Designing a nanobody against Nonlabens thioredoxin

A tryptophan in a loop, next to a glutamate, was the most distinctive residue of the site studied on this target, thioredoxin from Nonlabens (possibly a single domain of the protein). All structures and outcomes here were computational predictions, and none was measured by experiment.

Target sequence: MSKFGELINTEKPVLLSFFTEWNEESQSMQDILKNVAATLGDQAKVIKINVDKNVELSNALRIKTLPTFILYKSGEMMWRQSGIQDGNALVTLLQQYS

Starting nanobody sequence: QVQLQESGGGLVQAGGSLRLSCAASGIIVSPNILAWYRQTPGKQRERIAIIGSDGRTKYVDSVKGRFTISRDDAKNTMYLQMNSLIPEDTAVYYCNLKATIDFVERDFWGRGTQVTVSS

Structure prediction before any mutation:
Amino acid sequence: MSKFGELINTEKPVLLSFFTEWNEESQSMQDILKNVAATLGDQAKVIKINVDKNVELSNALRIKTLPTFILYKSGEMMWRQSGIQDGNALVTLLQQYS
Amino acid sequence: QVQLQESGGGLVQAGGSLRLSCAASGIIVSPNILAWYRQTPGKQRERIAIIGSDGRTKYVDSVKGRFTISRDDAKNTMYLQMNSLIPEDTAVYYCNLKATIDFVERDFWGRGTQVTVSS
């Protein structure tokens, strides 16, 4: 299984957050995502992926705008959205797949 | 294994200058993103300056024009030049290295150095 496959192929939901250090919208999500992870504890994984350091993966997933969020469960993409997200909405979404 | 060590902190009078250094061992800084954070008691660490591997920089408004982050990849070291210091700059300053390991960003931290600005 590939390293990316290992990252997303878990029973609990994995939220990937694609970001760059140079985009204000993706940076504005940092504290929100920290709080989402803290609220969910071990019910979900929240993982930040720097697109400048993961060019091939970002191209393969067709990441065009930042931030972009992708929810995986058991290796399957369940949800995808670009742009700023509400923290409570993300908690509710991840709980649905826990 | 990975260690970041700050130096150059101390007591300085308002209007003065300090230069902080951060030496890395166990990891090469050149491909990585480097940053300075600071923290006052009861508050979360605040990122005040960041420098990419290509030399691009960004600062928070409270330090723009007074602080300069730089890197010397040959010496595996980064710096923070702090000019025109004010008492509000009093904090513990931390160096930070952001690496990517298996797609995921991983932060490495120094132990911090105290900067105290007296009036």

Residues were numbered sequentially along each chain, without an antibody numbering scheme. At the start, the target's Trp22 lay against the binder's CDR2 residues Ile50, Arg56 and Lys58, while framework Arg47 formed a salt bridge with target Glu21. CDR1 hydrogen-bonded to target Lys53. In CDR3, Thr100 touched that same lysine, and Phe103 rested on the target's Lys3, Phe4, Asn54 and Leu57. Each design was built on the current lead and compared with it.

Design 1. Arginine in place of Pro31 (CDR1), together with tyrosine in place of Phe103, was favored by the calculation and became the current lead. Position 31 kept its backbone hydrogen bond to target Lys53. Tyrosine covered the same target residues as phenylalanine and kept the backbone bond to target Asn54. These unchanged contacts did not explain the gain.

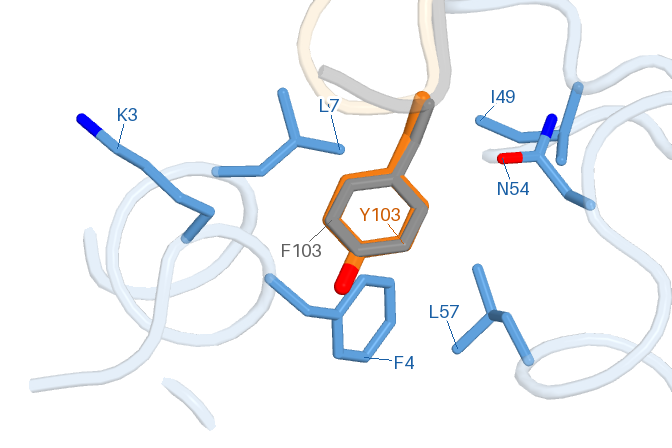
Tyrosine in place of Phe103 near target Lys3, Phe4, Asn54 and Leu57, with the old side chain gray, the new one orange and target residues blue. Only one of the repeated predictions is pictured each time, with dashes for its possible hydrogen bonds; some don't hold up in repeat predictions, and the text doesn't count them.

Design 2. The calculation disfavored asparagine in place of Lys98 (CDR3). The lysine had only grazed target Glu21, whereas asparagine made backbone and side-chain hydrogen bonds to target Lys53. Binder Glu105 also gained a salt bridge to that lysine, but Asn32 lost its bond to it and Tyr103 lost its bond to target Asn54. The new polar contacts apparently did not repay the rearrangement.

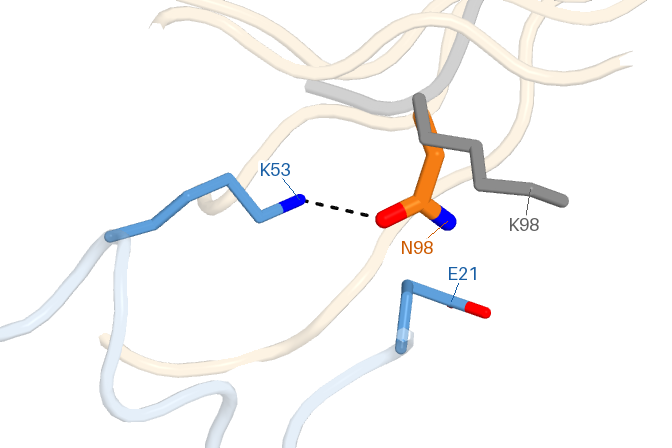
Asparagine in place of Lys98, with target Glu21 and Lys53.

Design 3. Tryptophan in place of Ile50 and isoleucine in place of Thr57, both in CDR2, were strongly disfavored as a pair. Ile50 had touched both Glu21 and Trp22 of the target, but the larger ring met only Trp22, and position 57 had no steady contact. Binder Lys58 lost its hydrogen bond to the target's Glu21 backbone, and Asn32 its bond to target Lys53, suggesting a shifted fit.

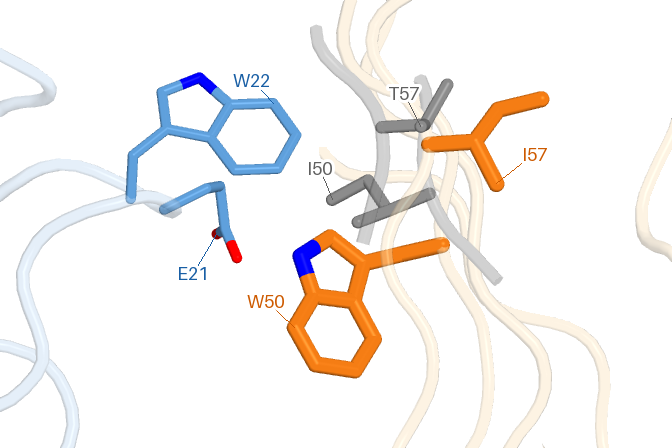
Tryptophan in place of Ile50 and isoleucine in place of Thr57, beside target Glu21 and Trp22.

Design 4. With tryptophan in place of Arg56, the design was heavily disfavored. Arginine had lain against target Trp22 and formed a salt bridge with target Asp52; the variant could not be placed reliably on the target. A long, flexible cation can cover an aromatic ring and reach a carboxylate at once, which a rigid, neutral indole probably could not reproduce.

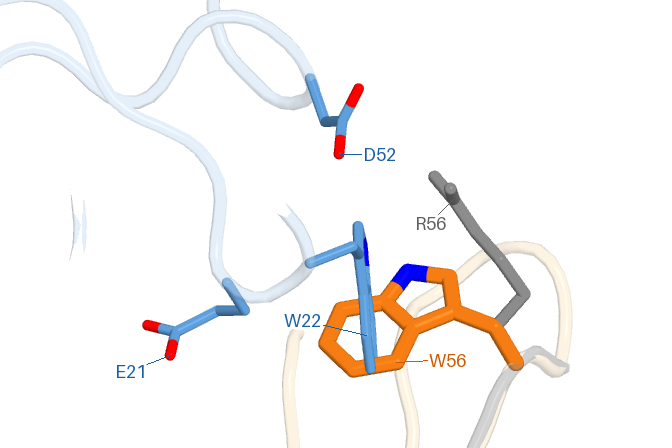
Tryptophan in place of Arg56, overlaid on the earlier pose, with target Glu21, Trp22 and Asp52.

Design 5. Aspartate in place of Asn32 (CDR1) was disfavored by the calculation, even though it turned a hydrogen bond with target Lys53 into a salt bridge. The contacts did not account for this, although the cost of removing water from a charged group can outweigh the pairing it gains.

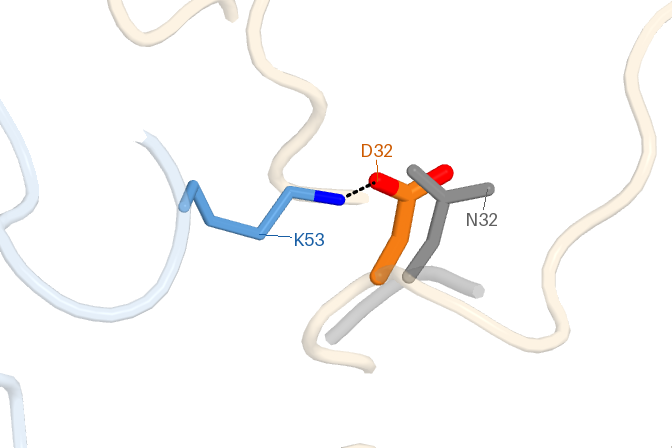
Aspartate in place of Asn32, next to target Lys53.

Design 6. The calculation was indifferent to isoleucine in place of Thr57 alone, so the current lead stayed. Both side chains merely brushed target Trp22, and binder Lys58 gained a salt bridge with target Glu24. This tolerance pointed to the tryptophan at position 50 as the likely problem in design 3.

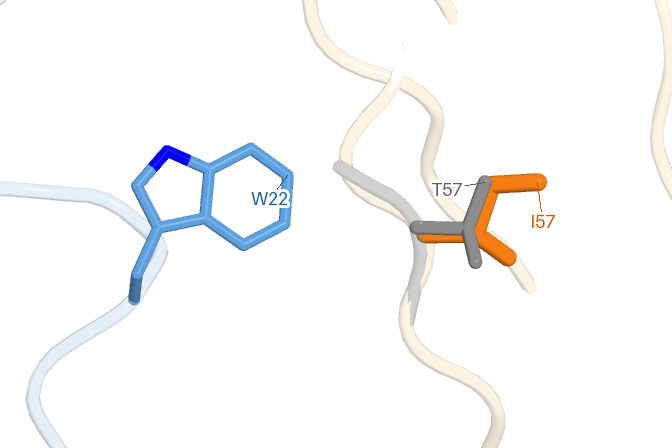
Isoleucine in place of Thr57, near target Trp22.

Design 7. Arginine in place of Lys98, combined with lysine in place of Tyr103, was strongly disfavored, and no dependable complex emerged. Lys98 had scarcely met the target, while Tyr103 had covered its Phe4 and Leu57. Trading that ring for a positive charge near target Lys3 was a plausible cause, though the substitutions were not separated.

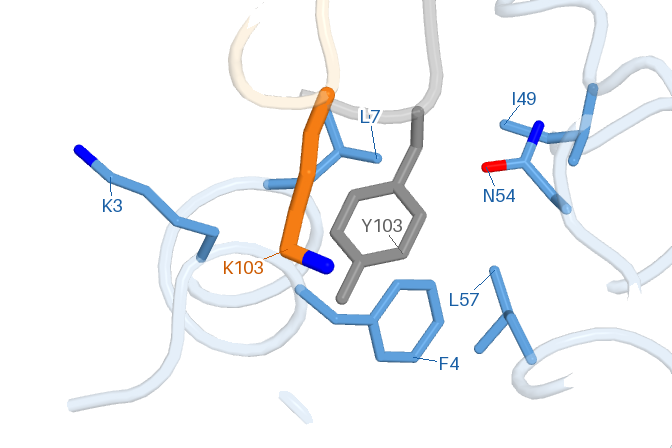
Lysine in place of Tyr103, overlaid on the earlier pose, with target Lys3, Phe4, Leu7 and Leu57.

Design 8. Proline in place of Thr57 was sharply disfavored by the calculation, leaving the binder's placement uncertain. Threonine had made little contact with target Trp22, so the cause probably lay within the binder. Proline restricts the backbone and lacks an amide hydrogen, and here it sat between two residues that contacted the target, Arg56 and Lys58.

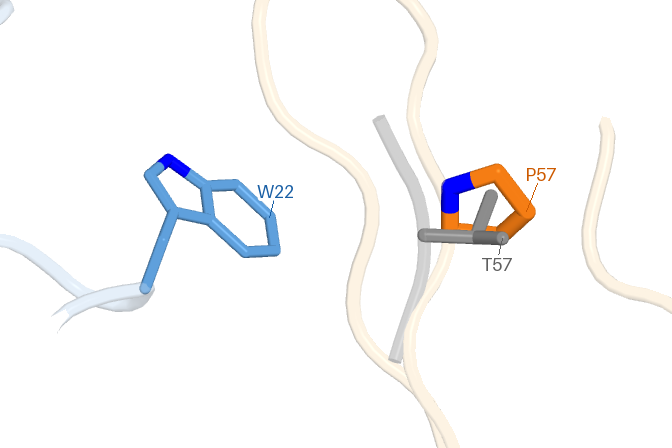
Proline in place of Thr57, overlaid on the earlier pose, near target Trp22.

Design 9. The calculation strongly disfavored serine in place of Lys58 with alanine in place of Tyr103, and found no convincing pose. Lys58 had touched target Trp22 and bonded to the backbone of target Glu21, while Tyr103 had covered the patch around target Phe4. Two contact regions were trimmed together, so either loss might have sufficed.

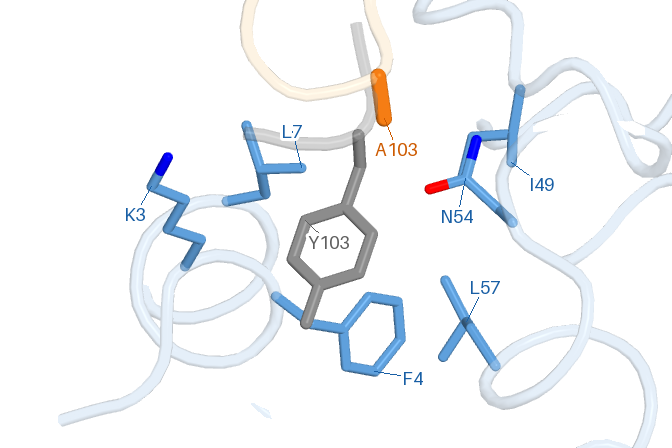
Alanine in place of Tyr103, with target Lys3, Phe4, Asn54 and Leu57.

Design 10. Serine in place of Thr100 was favored, and this design became the current lead. Serine kept the contact with target Lys53 and added a hydrogen bond to target Asn54, which Tyr103 stopped bonding to. Binder Glu105 settled against target Phe19 and no longer sat near the like charge of target Glu21. Removing a methyl group may have freed the hydroxyl to find its partner.

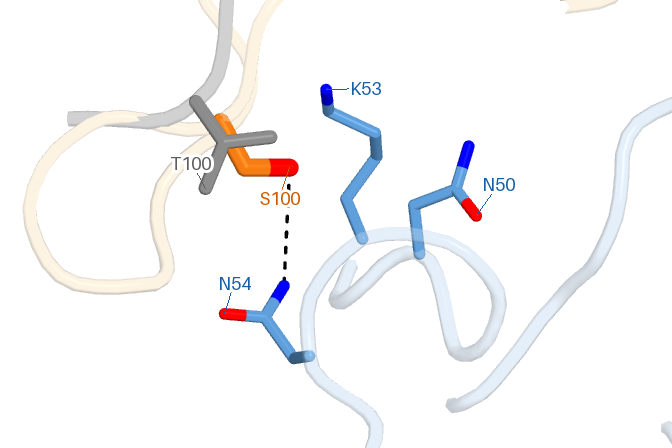
Serine in place of Thr100, among target Asn50, Lys53 and Asn54.

Design 11. Methionine in place of Ile51 (CDR2) was neither favored nor disfavored, and was not kept. Old and new side chains were both hydrophobic and only skimmed target Trp22, so the interface changed little.

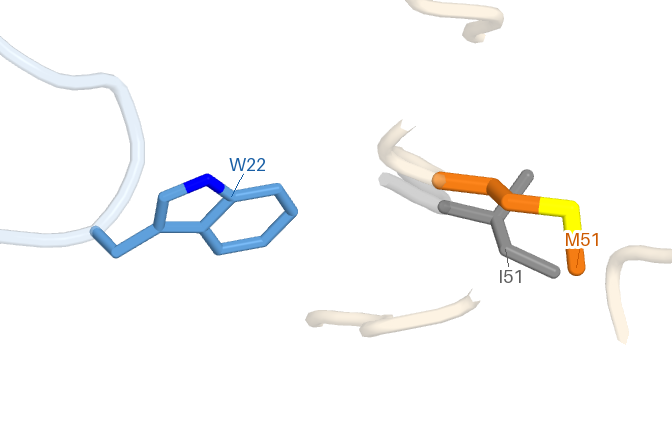
Methionine in place of Ile51, near target Trp22.

Design 12. Valine in place of Ile33 (CDR1) and valine in place of Thr57 left the outcome about level, and the current lead stood. Position 33 exchanged contact with target Glu21 for contact with target Lys53, and position 57 stayed at the fringe of target Trp22. Neither valine offered a polar group.

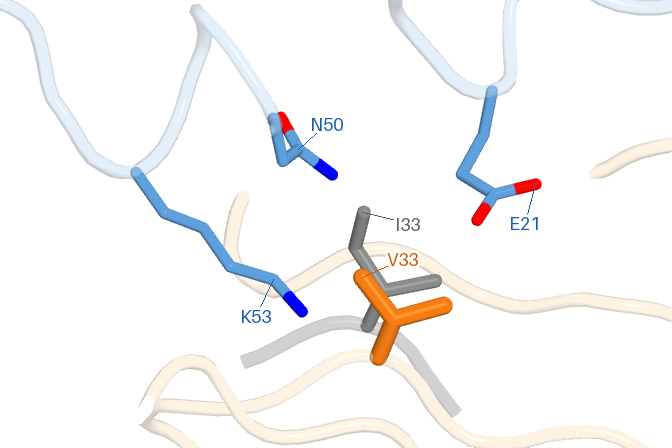
Valine in place of Ile33, with target Glu21, Asn50 and Lys53.

Design 13. Leucine in place of Gly52 (CDR2), paired with methionine in place of Arg56, was strongly disfavored and gave no trustworthy pose. Glycine had only just reached target Trp22, while arginine had rested on it. Added bulk at 52, lost charge at 56, or both could have been responsible.

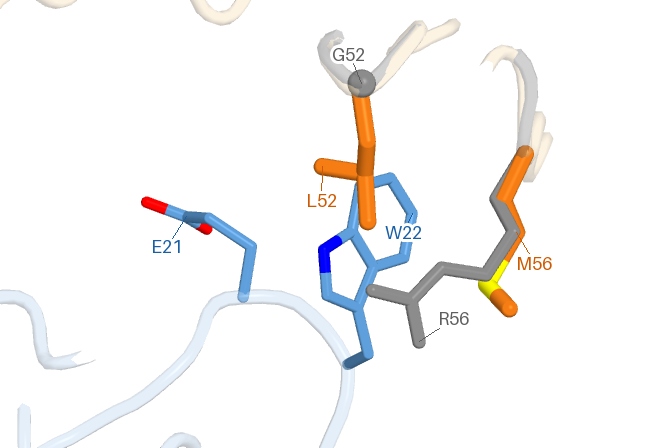
Leucine in place of Gly52 and methionine in place of Arg56, overlaid on the earlier pose, with target Glu21 and Trp22.

Design 14. The calculation heavily disfavored proline in place of Arg56 with aspartate in place of Ser100. Proline still touched target Trp22, and aspartate kept serine's contacts with target Lys53 and Asn54. Binder Glu105, however, left target Phe19 and again approached target Glu21. Such modest changes hardly explained so large a drop, and neither substitution could be singled out.

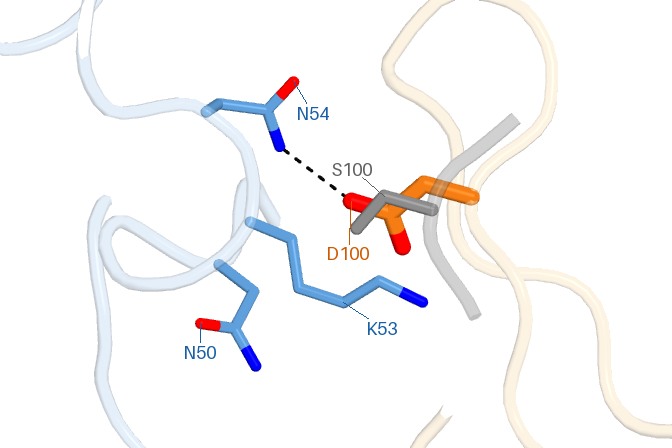
Aspartate in place of Ser100, among target Asn50, Lys53 and Asn54.

Design 15. Threonine in place of Ile33 was favored by the calculation and gave the new current lead. It retained the contact with target Glu21 and added a hydrogen bond to target Lys53. Binder Val104 gained contacts with target Leu7 and Ile47, although Glu105 came close to target Glu21. Since the similarly sized valine had brought no gain in design 12, the hydroxyl probably mattered.

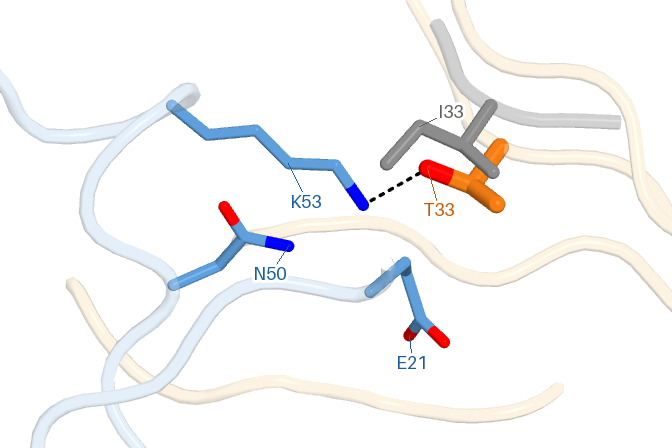
Threonine in place of Ile33, with target Glu21, Asn50 and Lys53.

Design 16. Arginine in place of Gly52 with serine in place of Thr57 was strongly disfavored, and the complex could not be modelled with confidence. Both original residues had been marginal contacts of target Trp22. As in design 13, a large side chain at 52 may have lacked room, but it was never tested alone.

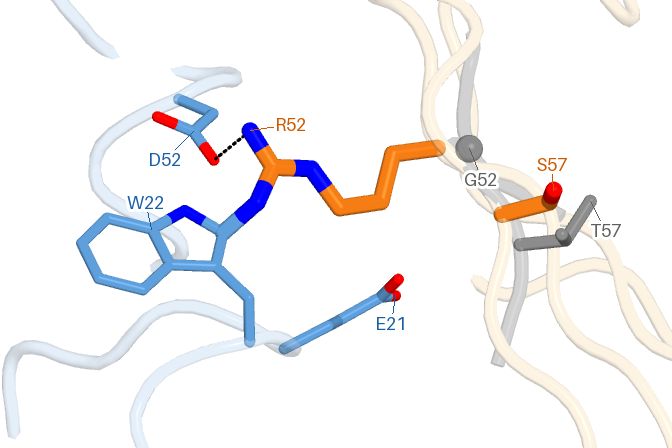
Arginine in place of Gly52 and serine in place of Thr57, with target Glu21, Trp22 and Asp52.

Design 17. With lysine in place of Arg56 and arginine in place of Tyr103, the design was again strongly disfavored and lacked a reliable pose. Arg56 had bridged target Trp22 and Asp52, and lysine kept its charge but not its flat guanidinium group. At 103, a cation replaced the ring beside target Lys3 and Phe4. Either substitution could have done the damage.

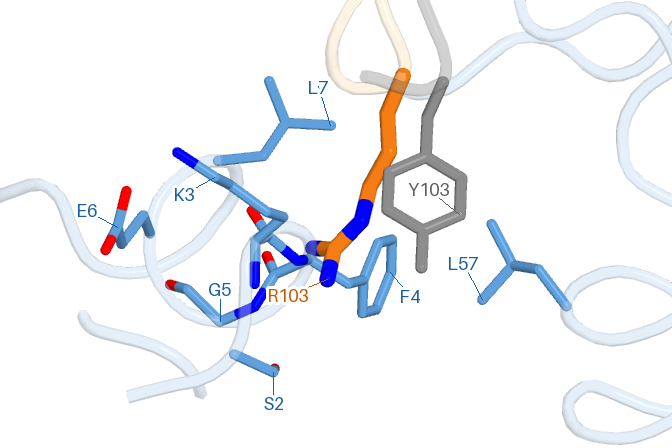
Arginine in place of Tyr103, overlaid on the earlier pose, with target Lys3, Phe4, Leu7 and Leu57.

Design 18. The calculation favored valine in place of Ile51 together with phenylalanine in place of Tyr103, and both were kept. Position 51 remained peripheral to target Trp22. Phenylalanine held on to target Lys3, Phe4 and Leu57 but no longer touched target Asn54. Binder Lys58 gained contact with target Trp22, and Glu105 with target Lys53. The credit could not be divided between the substitutions.

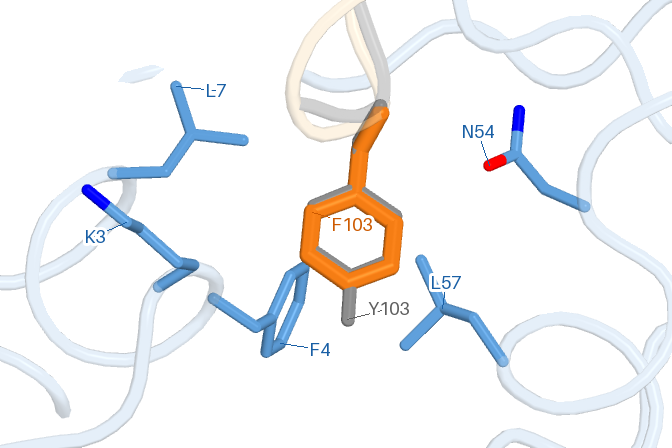
Phenylalanine in place of Tyr103, with target Lys3, Phe4, Leu7, Asn54 and Leu57.

Design 18 was the best overall, with a confidently predicted interface, and was strongly favored over the starting nanobody. It carried Arg31, Thr33, Val51 and Ser100, while position 103 had returned to phenylalanine.

Final nanobody sequence: QVQLQESGGGLVQAGGSLRLSCAASGIIVSRNTLAWYRQTPGKQRERIAIVGSDGRTKYVDSVKGRFTISRDDAKNTMYLQMNSLIPEDTAVYYCNLKASIDFVERDFWGRGTQVTVSS

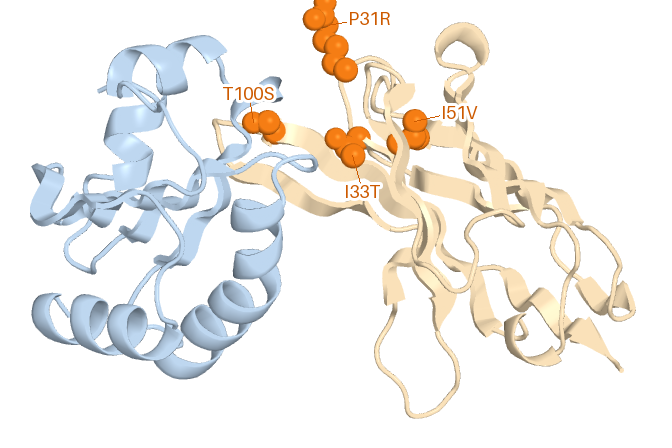
The final complex, with the target pale blue, the binder pale orange and side chains that differ from the start as orange spheres.

Taken together, the predictions favored a binder that engaged three regions. Around target Trp22 and Glu21, they favored keeping Ile50, Arg56 and Lys58, supported by the salt bridge from Arg47, which was never varied. At target Lys53 and Asn54, they favored small, neutral hydroxyl side chains, Thr33 and Ser100. On the patch formed by target Lys3, Phe4 and Leu57, they favored phenylalanine or tyrosine at 103, with the unvaried Val104 and Glu105 extending the interface to target Leu7, Ile47, Phe19 and Lys48.

Positions 51 and 57 tolerated the aliphatic side chains tried. The predictions argued against tryptophan at 56, proline at 57, aspartate at 32 and asparagine at 98. On the weaker evidence of paired substitutions, they also argued against added bulk at 50 or 52, other replacements for Arg56, and a small or positively charged residue at 103.